User: The target is a nuclear transport factor 2 family protein from Actinomycetes, and the binder is a nanobody.

Target: MTTTEIQNTERVTKIFEAFGRGDVAYILDQLADDARFVSHLDPVVPWAGEFSGKDNVARFFQALGGSVDVTDHPVNAVVAQDDTVVAMGDVSFSVRETGKIGSSSWVYIFKLANGQVHSYDQFNDPGLAEAFR

Starting design: QVQLQESGGGLVQAGGSLRLSCTTSGLISGIYELSWFRQAPGEEREFVGAINNSDGKTDYADSVKGRFTISRDNAKNTFYLQMNSLKTEDTAVYYCAARRKYNFGGPKDYDYWGQGTQVTVSS

A model of the two together, with the target as the first chain:
Amino acid sequence: MTTTEIQNTERVTKIFEAFGRGDVAYILDQLADDARFVSHLDPVVPWAGEFSGKDNVARFFQALGGSVDVTDHPVNAVVAQDDTVVAMGDVSFSVRETGKIGSSSWVYIFKLANGQVHSYDQFNDPGLAEAFR
Amino acid sequence: QVQLQESGGGLVQAGGSLRLSCTTSGLISGIYELSWFRQAPGEEREFVGAINNSDGKTDYADSVKGRFTISRDNAKNTFYLQMNSLKTEDTAVYYCAARRKYNFGGPKDYDYWGQGTQVTVSS
């Protein structure tokens, strides 16, 4: 791995640690001002769609935290190439409004430049959206 | 769901020691941090100290640093506040609290609270 790939992996790892402690401010500080988060999910999921800019990324986390209680979010693998970091894992949660239990495998794709995250693309298996039906 | 219950409070003379216990029940693996807070009559609740549930690292308020120690016994689902060199200003109701993983409510937002135990330090 190159020095940049090592640094990008370390930054993404710290973002996952901050996610685990609920530290949205830390996560926002790692983003470029115009960073774009895209959740490639059925609109039934409250945090589906595109969130561009730090204020909108904050709304992404507000939608997530307001709609589910995440119970586990293991990161199973992280691979880096050039400016891209791909993480893979699983999530389990309950839907706050209904109590319904859901789970999904996920893939998150981060693109970084100059030590900042410029884009994040989230992909899940259909189990995530099914929890909201 | 996690439930917390404090015990071990009481009356102690200044300079003395007391150990509080917080017994936890429910899904403790989903907890990020366990903490002690205290509240004297007419005052706001104040942070005393915390222990990270996964790596055991501790943090303390300046007013108790060096005198109080937090530890954990996972076999008993209990964490402790060892209070040494007690002062009359340590008199308060002591609460244990737990913060779940993936809580996005901001710093010091704790999800579960005990009912409290009285500690009275006499001169």

How does the nanobody sit?

Expert: Mostly through CDR3, with residues numbered sequentially, not by an antibody scheme. Binder Y102 lies against target F19, G20 and V70 through H73, hydrogen-bonding to the G20 and H73 backbones. Binder F104 rests on the helical target residues F19, V24, L64 and G65, plus G22. Binder R100 forms a salt bridge with target D69, near the like-charged target R96. Binder Y32, in CDR1, leans on target R21, whose backbone accepts a hydrogen bond from binder R99.

All structures and outcomes here are computed, not measured. Each trial makes swaps in the template, the best design so far.

User: Binder N103 grazes target R21 and G22, while G106 has no steady contact. What's the predicted binding outcome of N103D with G106N?

Expert: A large reduction. No reliable pose emerges, and such sparse original contacts don't explain why.

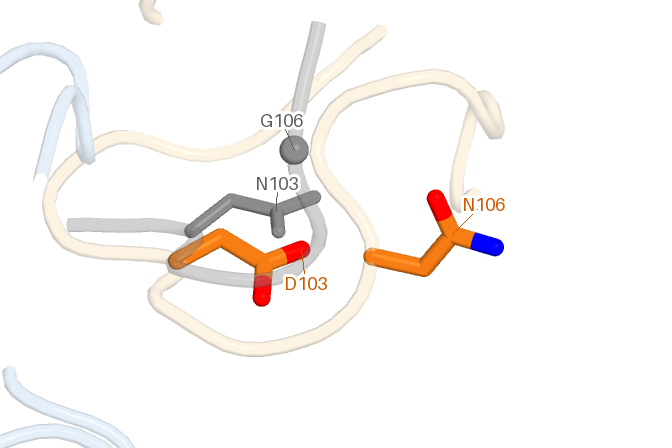
N103D and G106N, with no target residue near enough to draw; close-ups show old side chains in gray, new ones in orange and target residues in blue. Throughout, dashed lines are the polar contacts of just the one model drawn; the text goes by what most predictions agree on, which may be fewer bonds.

User: Binder Y32 touches target R21; G106 and K108 have no lasting contact. Is Y32L with G106N and K108D harmful or helpful?

Expert: Harmful, the prediction says. L32 still meets R21 and the other two stay clear, but binder R99 loses its hydrogen bond, which may contribute.

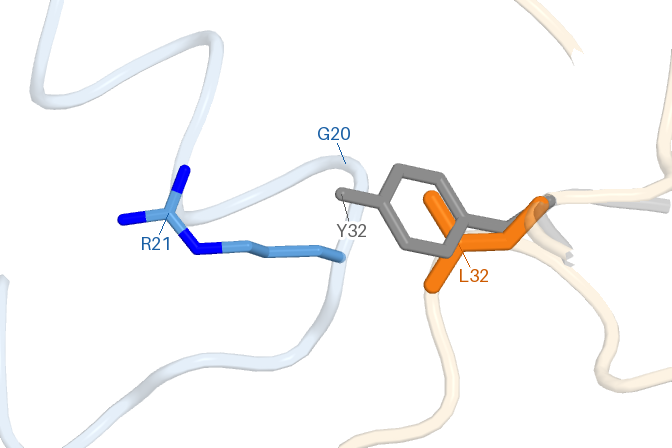
Y32L beside target G20 and R21.

User: Binder Y32 and R99 both engage target R21. By your best estimate, does Y32W with R99V strengthen, weaken or preserve binding?

Expert: Weakens it greatly, by this estimate, leaving no dependable pose. Valine cannot supply arginine's hydrogen bond and tryptophan may crowd the site, but their effects aren't separable.

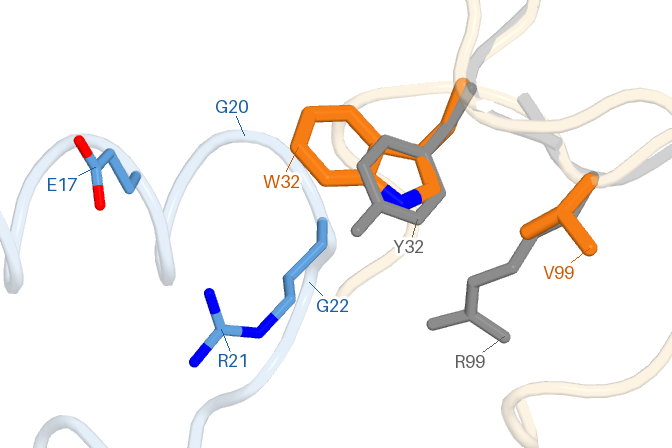
Y32W and R99V near target E17, G20, R21 and G22.

User: In CDR1, G30 makes no steady contact and Y32 touches target R21. Characterise the effect of G30I with Y32L.

Expert: Favourable: predicted binding improves, and this becomes the template. L32 keeps the R21 contact. I30 and binder L27 now reach target T71, which binder Y102 releases. Isoleucine plausibly offers threonine's methyl group a nonpolar partner that glycine cannot, though neither swap is tested alone.

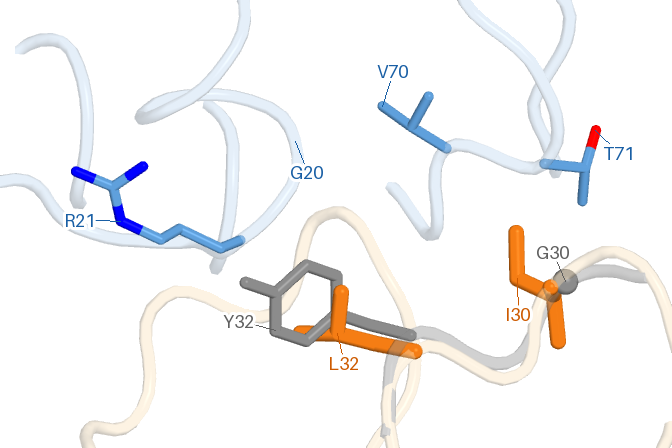
G30I and Y32L with target G20, R21, V70 and T71.

User: Binder N103 brushes target R21 and G22; G105 and K108 hold nothing steadily. Would you expect N103D, G105L and K108D together to destabilise the complex?

Expert: Yes, the complex is likely destabilised. L105 reaches target G65 and G66, but D103 only skims G22, D108 stays clear, and binder R99's hydrogen bond disappears. Removing a positive charge while adding two negative ones might outweigh the new packing.

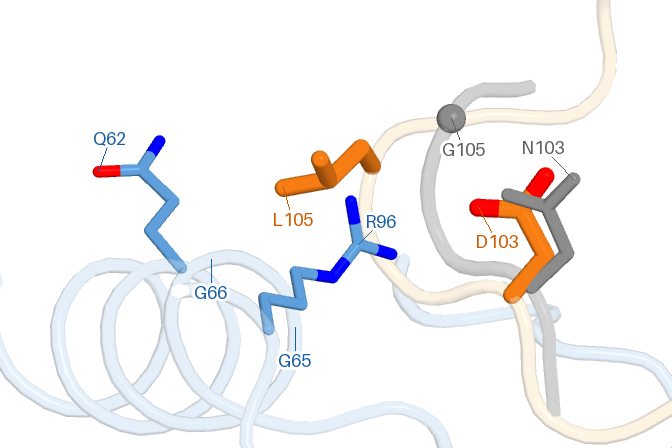
G105L and N103D with target Q62, G65, G66 and R96.

User: Binder K101 just grazes target G20, and D109 has no regular partner. Is the K101G, D109K variant predicted to bind more strongly?

Expert: No, it is predicted to bind far more weakly, without a convincing pose. The contacts don't explain this; glycine might loosen CDR3, or the charge reversal might disturb its shape.

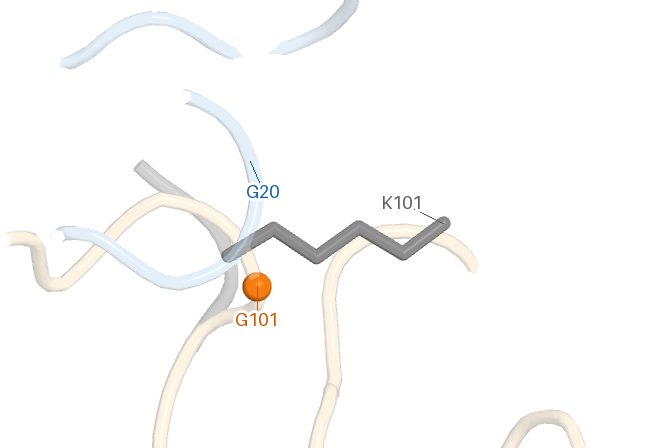
K101G near target G20, overlaid on the template's pose.

User: Binder R100 now pairs with target D69 and hydrogen-bonds to V70's backbone. Y102 bonds to the G20 and H73 backbones. What's the predicted outcome of R100S with Y102F?

Expert: A large reduction, with no trustworthy pose. Serine cannot form the salt bridge and phenylalanine lacks tyrosine's hydroxyl, so polar anchoring probably suffers at both positions.

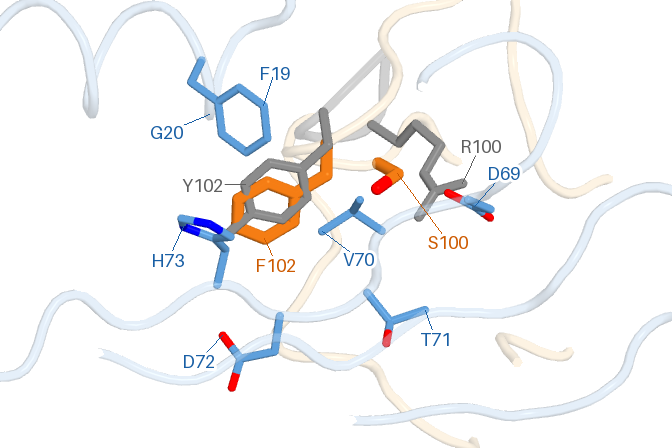
R100S and Y102F with target F19, G20 and D69 through H73.

User: Binder I30 touches target T71, K101 skims G20, and F104 covers the patch around F19 and L64. Is I30M with K101G and F104V harmful or helpful?

Expert: Very harmful, apparently: the prediction settles on no clear pose. Valine may be too small for that hydrophobic patch, although K101G also featured in an earlier collapse.

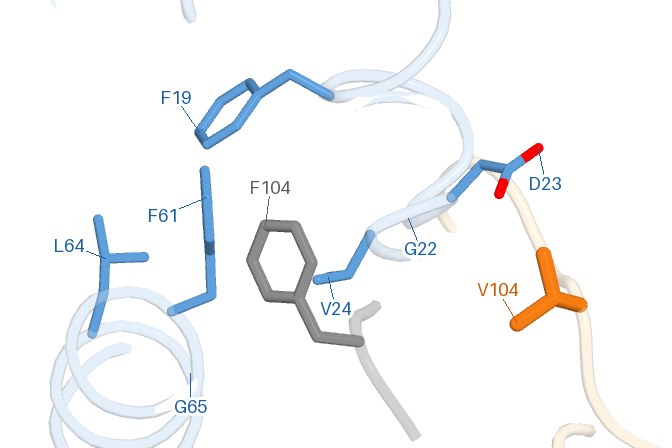
F104V overlaid on the template's pose, near target F19, V24, F61 and L64.

User: Binder I30 sits on target T71, and L32 on R21. Would you estimate that I30M with L32F strengthens, weakens or preserves binding?

Expert: Weakens, by this estimate. Both keep their partners, but binder L27 leaves T71 and binder R100 comes near target R96, a like charge. The reshaped CDR1 may seat the nanobody less well.

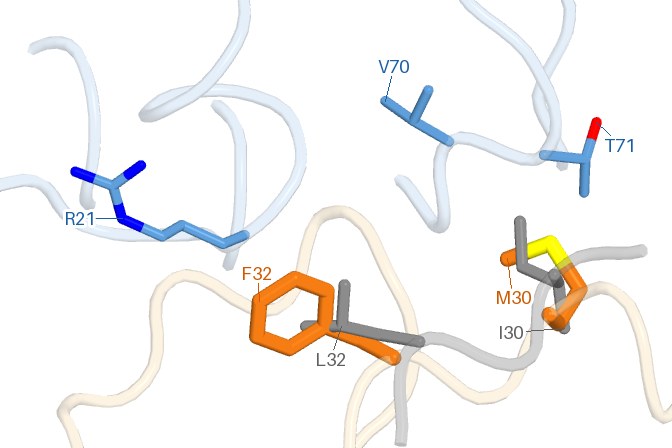
I30M and L32F with target R21, V70 and T71.

User: Binder N103 lightly touches target R21 and G22; G105 and G106 lack steady contacts. Characterise the effect of N103D, G105L and G106N together.

Expert: Favourable: modelled binding improves, giving a new template. L105 lies on target G65, D103 skims G22 and N106 stays clear. Binder P107 gains G22 and Y102 regains T71. Binder R99's hydrogen bond goes, so it seems dispensable here.

Leucine may suit the helix surface that glycine leaves exposed. Yet the same template fared worse with K108D in place of G106N, so L105 alone guarantees nothing.

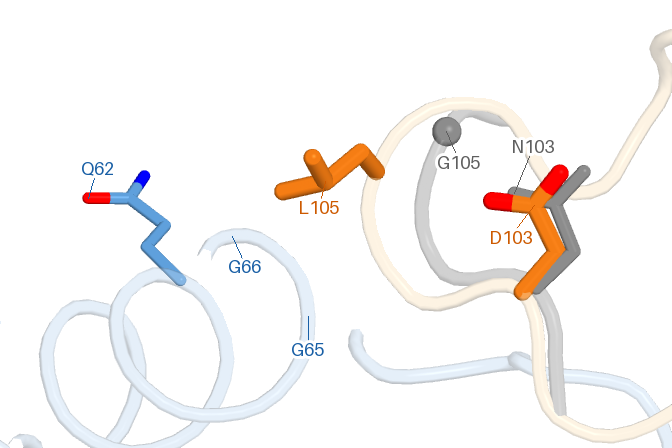
G105L and N103D with target Q62, G65 and G66.

User: Binder R100 holds target D69 and V70, K101 brushes G20, and Y102 spans F19, G20 and V70 through H73. Would you expect R100N, K101L and Y102G together to destabilise the complex?

Expert: Yes, it is likely severely destabilised, and no credible pose remains. Losing both the salt bridge and the tyrosine ring probably strips out much of the interface.

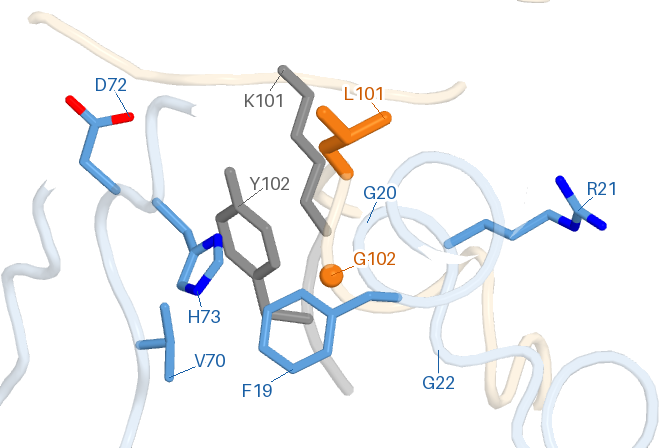
Y102G and K101L overlaid on the template's pose, near target F19, G20, V70 and H73.

User: Binder L32 touches target R21, while F104 meets F19, G22, V24, F61, L64 and G65. Is the L32F, F104V variant predicted to bind more strongly?

Expert: No, predicted binding is much weaker. F32 keeps R21 and binder L105 picks up target Q62, but V104 loses G22, L64 and G65. An underfilled patch is a plausible cause, though L32F may share responsibility.

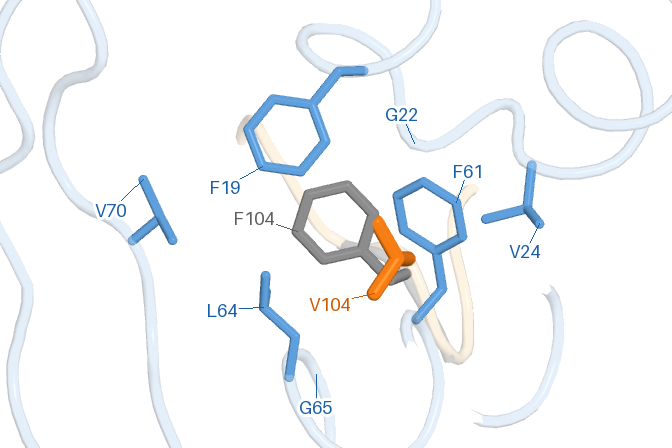
F104V with target F19, G22, V24, F61, L64, G65 and V70.

User: Binder Y102 bonds to the backbones of target G20 and H73, and F104 fills the hydrophobic patch. What's the predicted outcome of Y102F with F104W?

Expert: A large reduction. F102 keeps its packing and the G20 bond but loses the H73 bond, presumably made by the hydroxyl. W104 adds target V70 and a hydrogen bond to F19's backbone. More contact isn't necessarily better: the missing hydroxyl, the bulkier ring or both may spoil the fit.

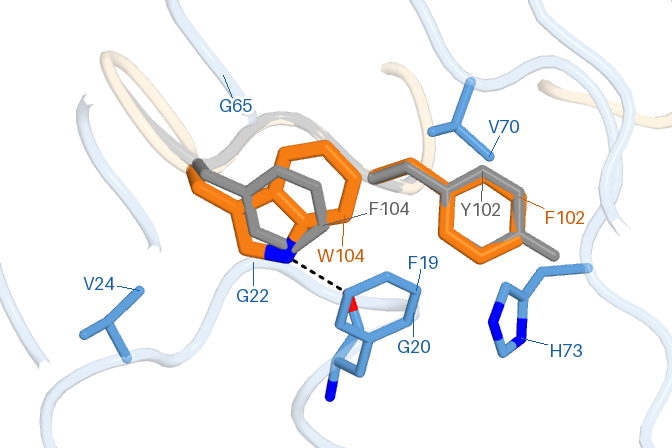
Y102F and F104W with target F19, G20, V24, V70 and H73.

User: Binder R100 grips target D69 and V70, and F104 rests among F19, V24, F61 and L64. Is R100G with F104Y harmful or helpful?

Expert: Very harmful, as modelled, with no reliable pose. Glycine forfeits the salt bridge, and tyrosine may push a hydroxyl into nonpolar surroundings. Either could be responsible.

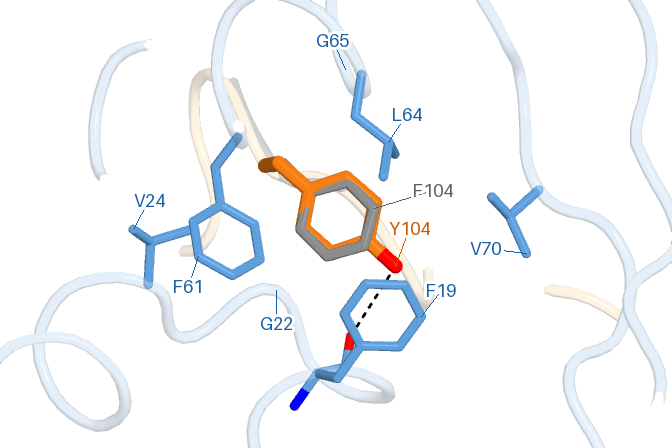
F104Y with target F19, V24, F61 and L64.

User: Neither K108 nor D111 in CDR3 steadily touches the target. Does K108D with D111P strengthen, weaken or preserve binding, at your best estimate?

Expert: Strengthens, by this estimate, and it becomes the template. Both positions stay clear, while binder L105 gains target Q62. Proline may steady the loop, an indirect effect the contacts cannot confirm. K108D also appeared in two losing trials, so context seems to matter.

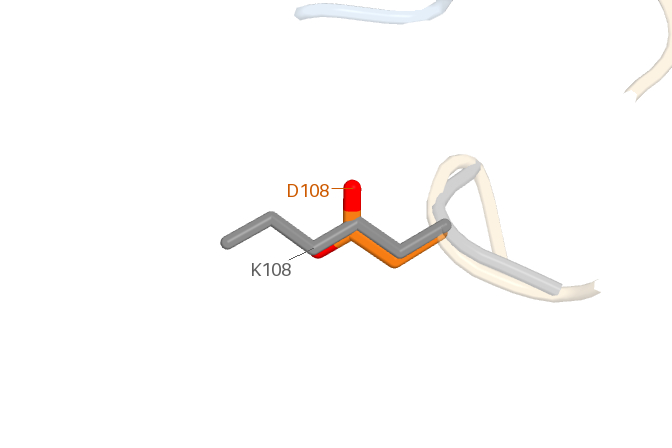
K108D, with no target residue near enough to draw.

User: Binder I30 touches target T71; N52 and K57 in CDR2 have no steady contact. Characterise the effect of I30M with N52D and K57S.

Expert: Strongly unfavourable: predicted binding suffers. M30 keeps T71, CDR2's new residues stay clear, and binder L105 adds target G66. However, binder L27 loses T71 and P107 loses G22. L27 also let go in the I30M, L32F trial, suggesting methionine supports it poorly, though the CDR2 swaps may contribute.

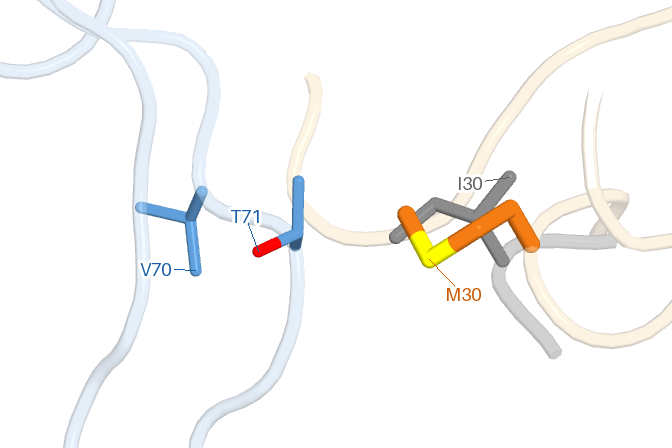
I30M beside target V70 and T71.

User: Which design comes out best overall?

Expert: The one carrying G30I, Y32L, N103D, G105L, G106N, K108D and D111P. It is predicted to bind far better than the start, with a confidently modelled interface.

Final design: QVQLQESGGGLVQAGGSLRLSCTTSGLISIILELSWFRQAPGEEREFVGAINNSDGKTDYADSVKGRFTISRDNAKNTFYLQMNSLKTEDTAVYYCAARRKYDFLNPDDYPYWGQGTQVTVSS

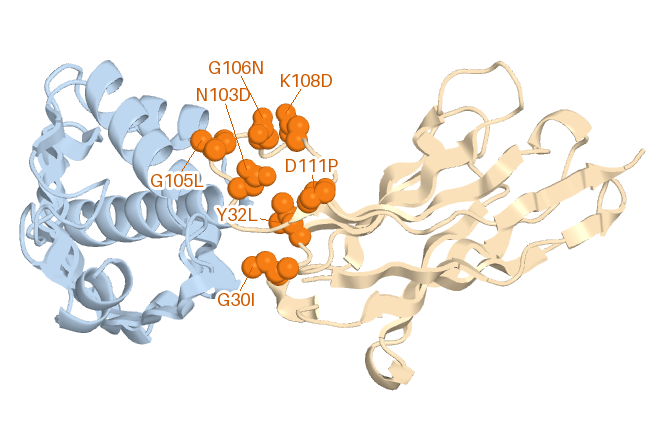
The final complex, with the target pale blue, the binder pale orange and side chains that differ from the start as orange spheres.

User: What does this target want from a binder?

Expert: The predictions favour three CDR3 anchors: arginine at 100 for target D69 and the V70 backbone, tyrosine at 102 to pack between F19 and H73 and bond to backbone, and phenylalanine at 104 for the hydrophobic patch of F19, V24, F61 and L64.

Around these, they favour nonpolar side chains: binder L27 and I30 on target T71, L32 on R21, L105 on Q62 and G65, and P107 on G22.

They disfavour replacing any anchor, even with another aromatic, and variants containing M30, F32 or G101. Those swaps always came with others, so individual blame is uncertain. Residues that hardly touch the target also deserve care, since changing them shifts predicted binding in both directions.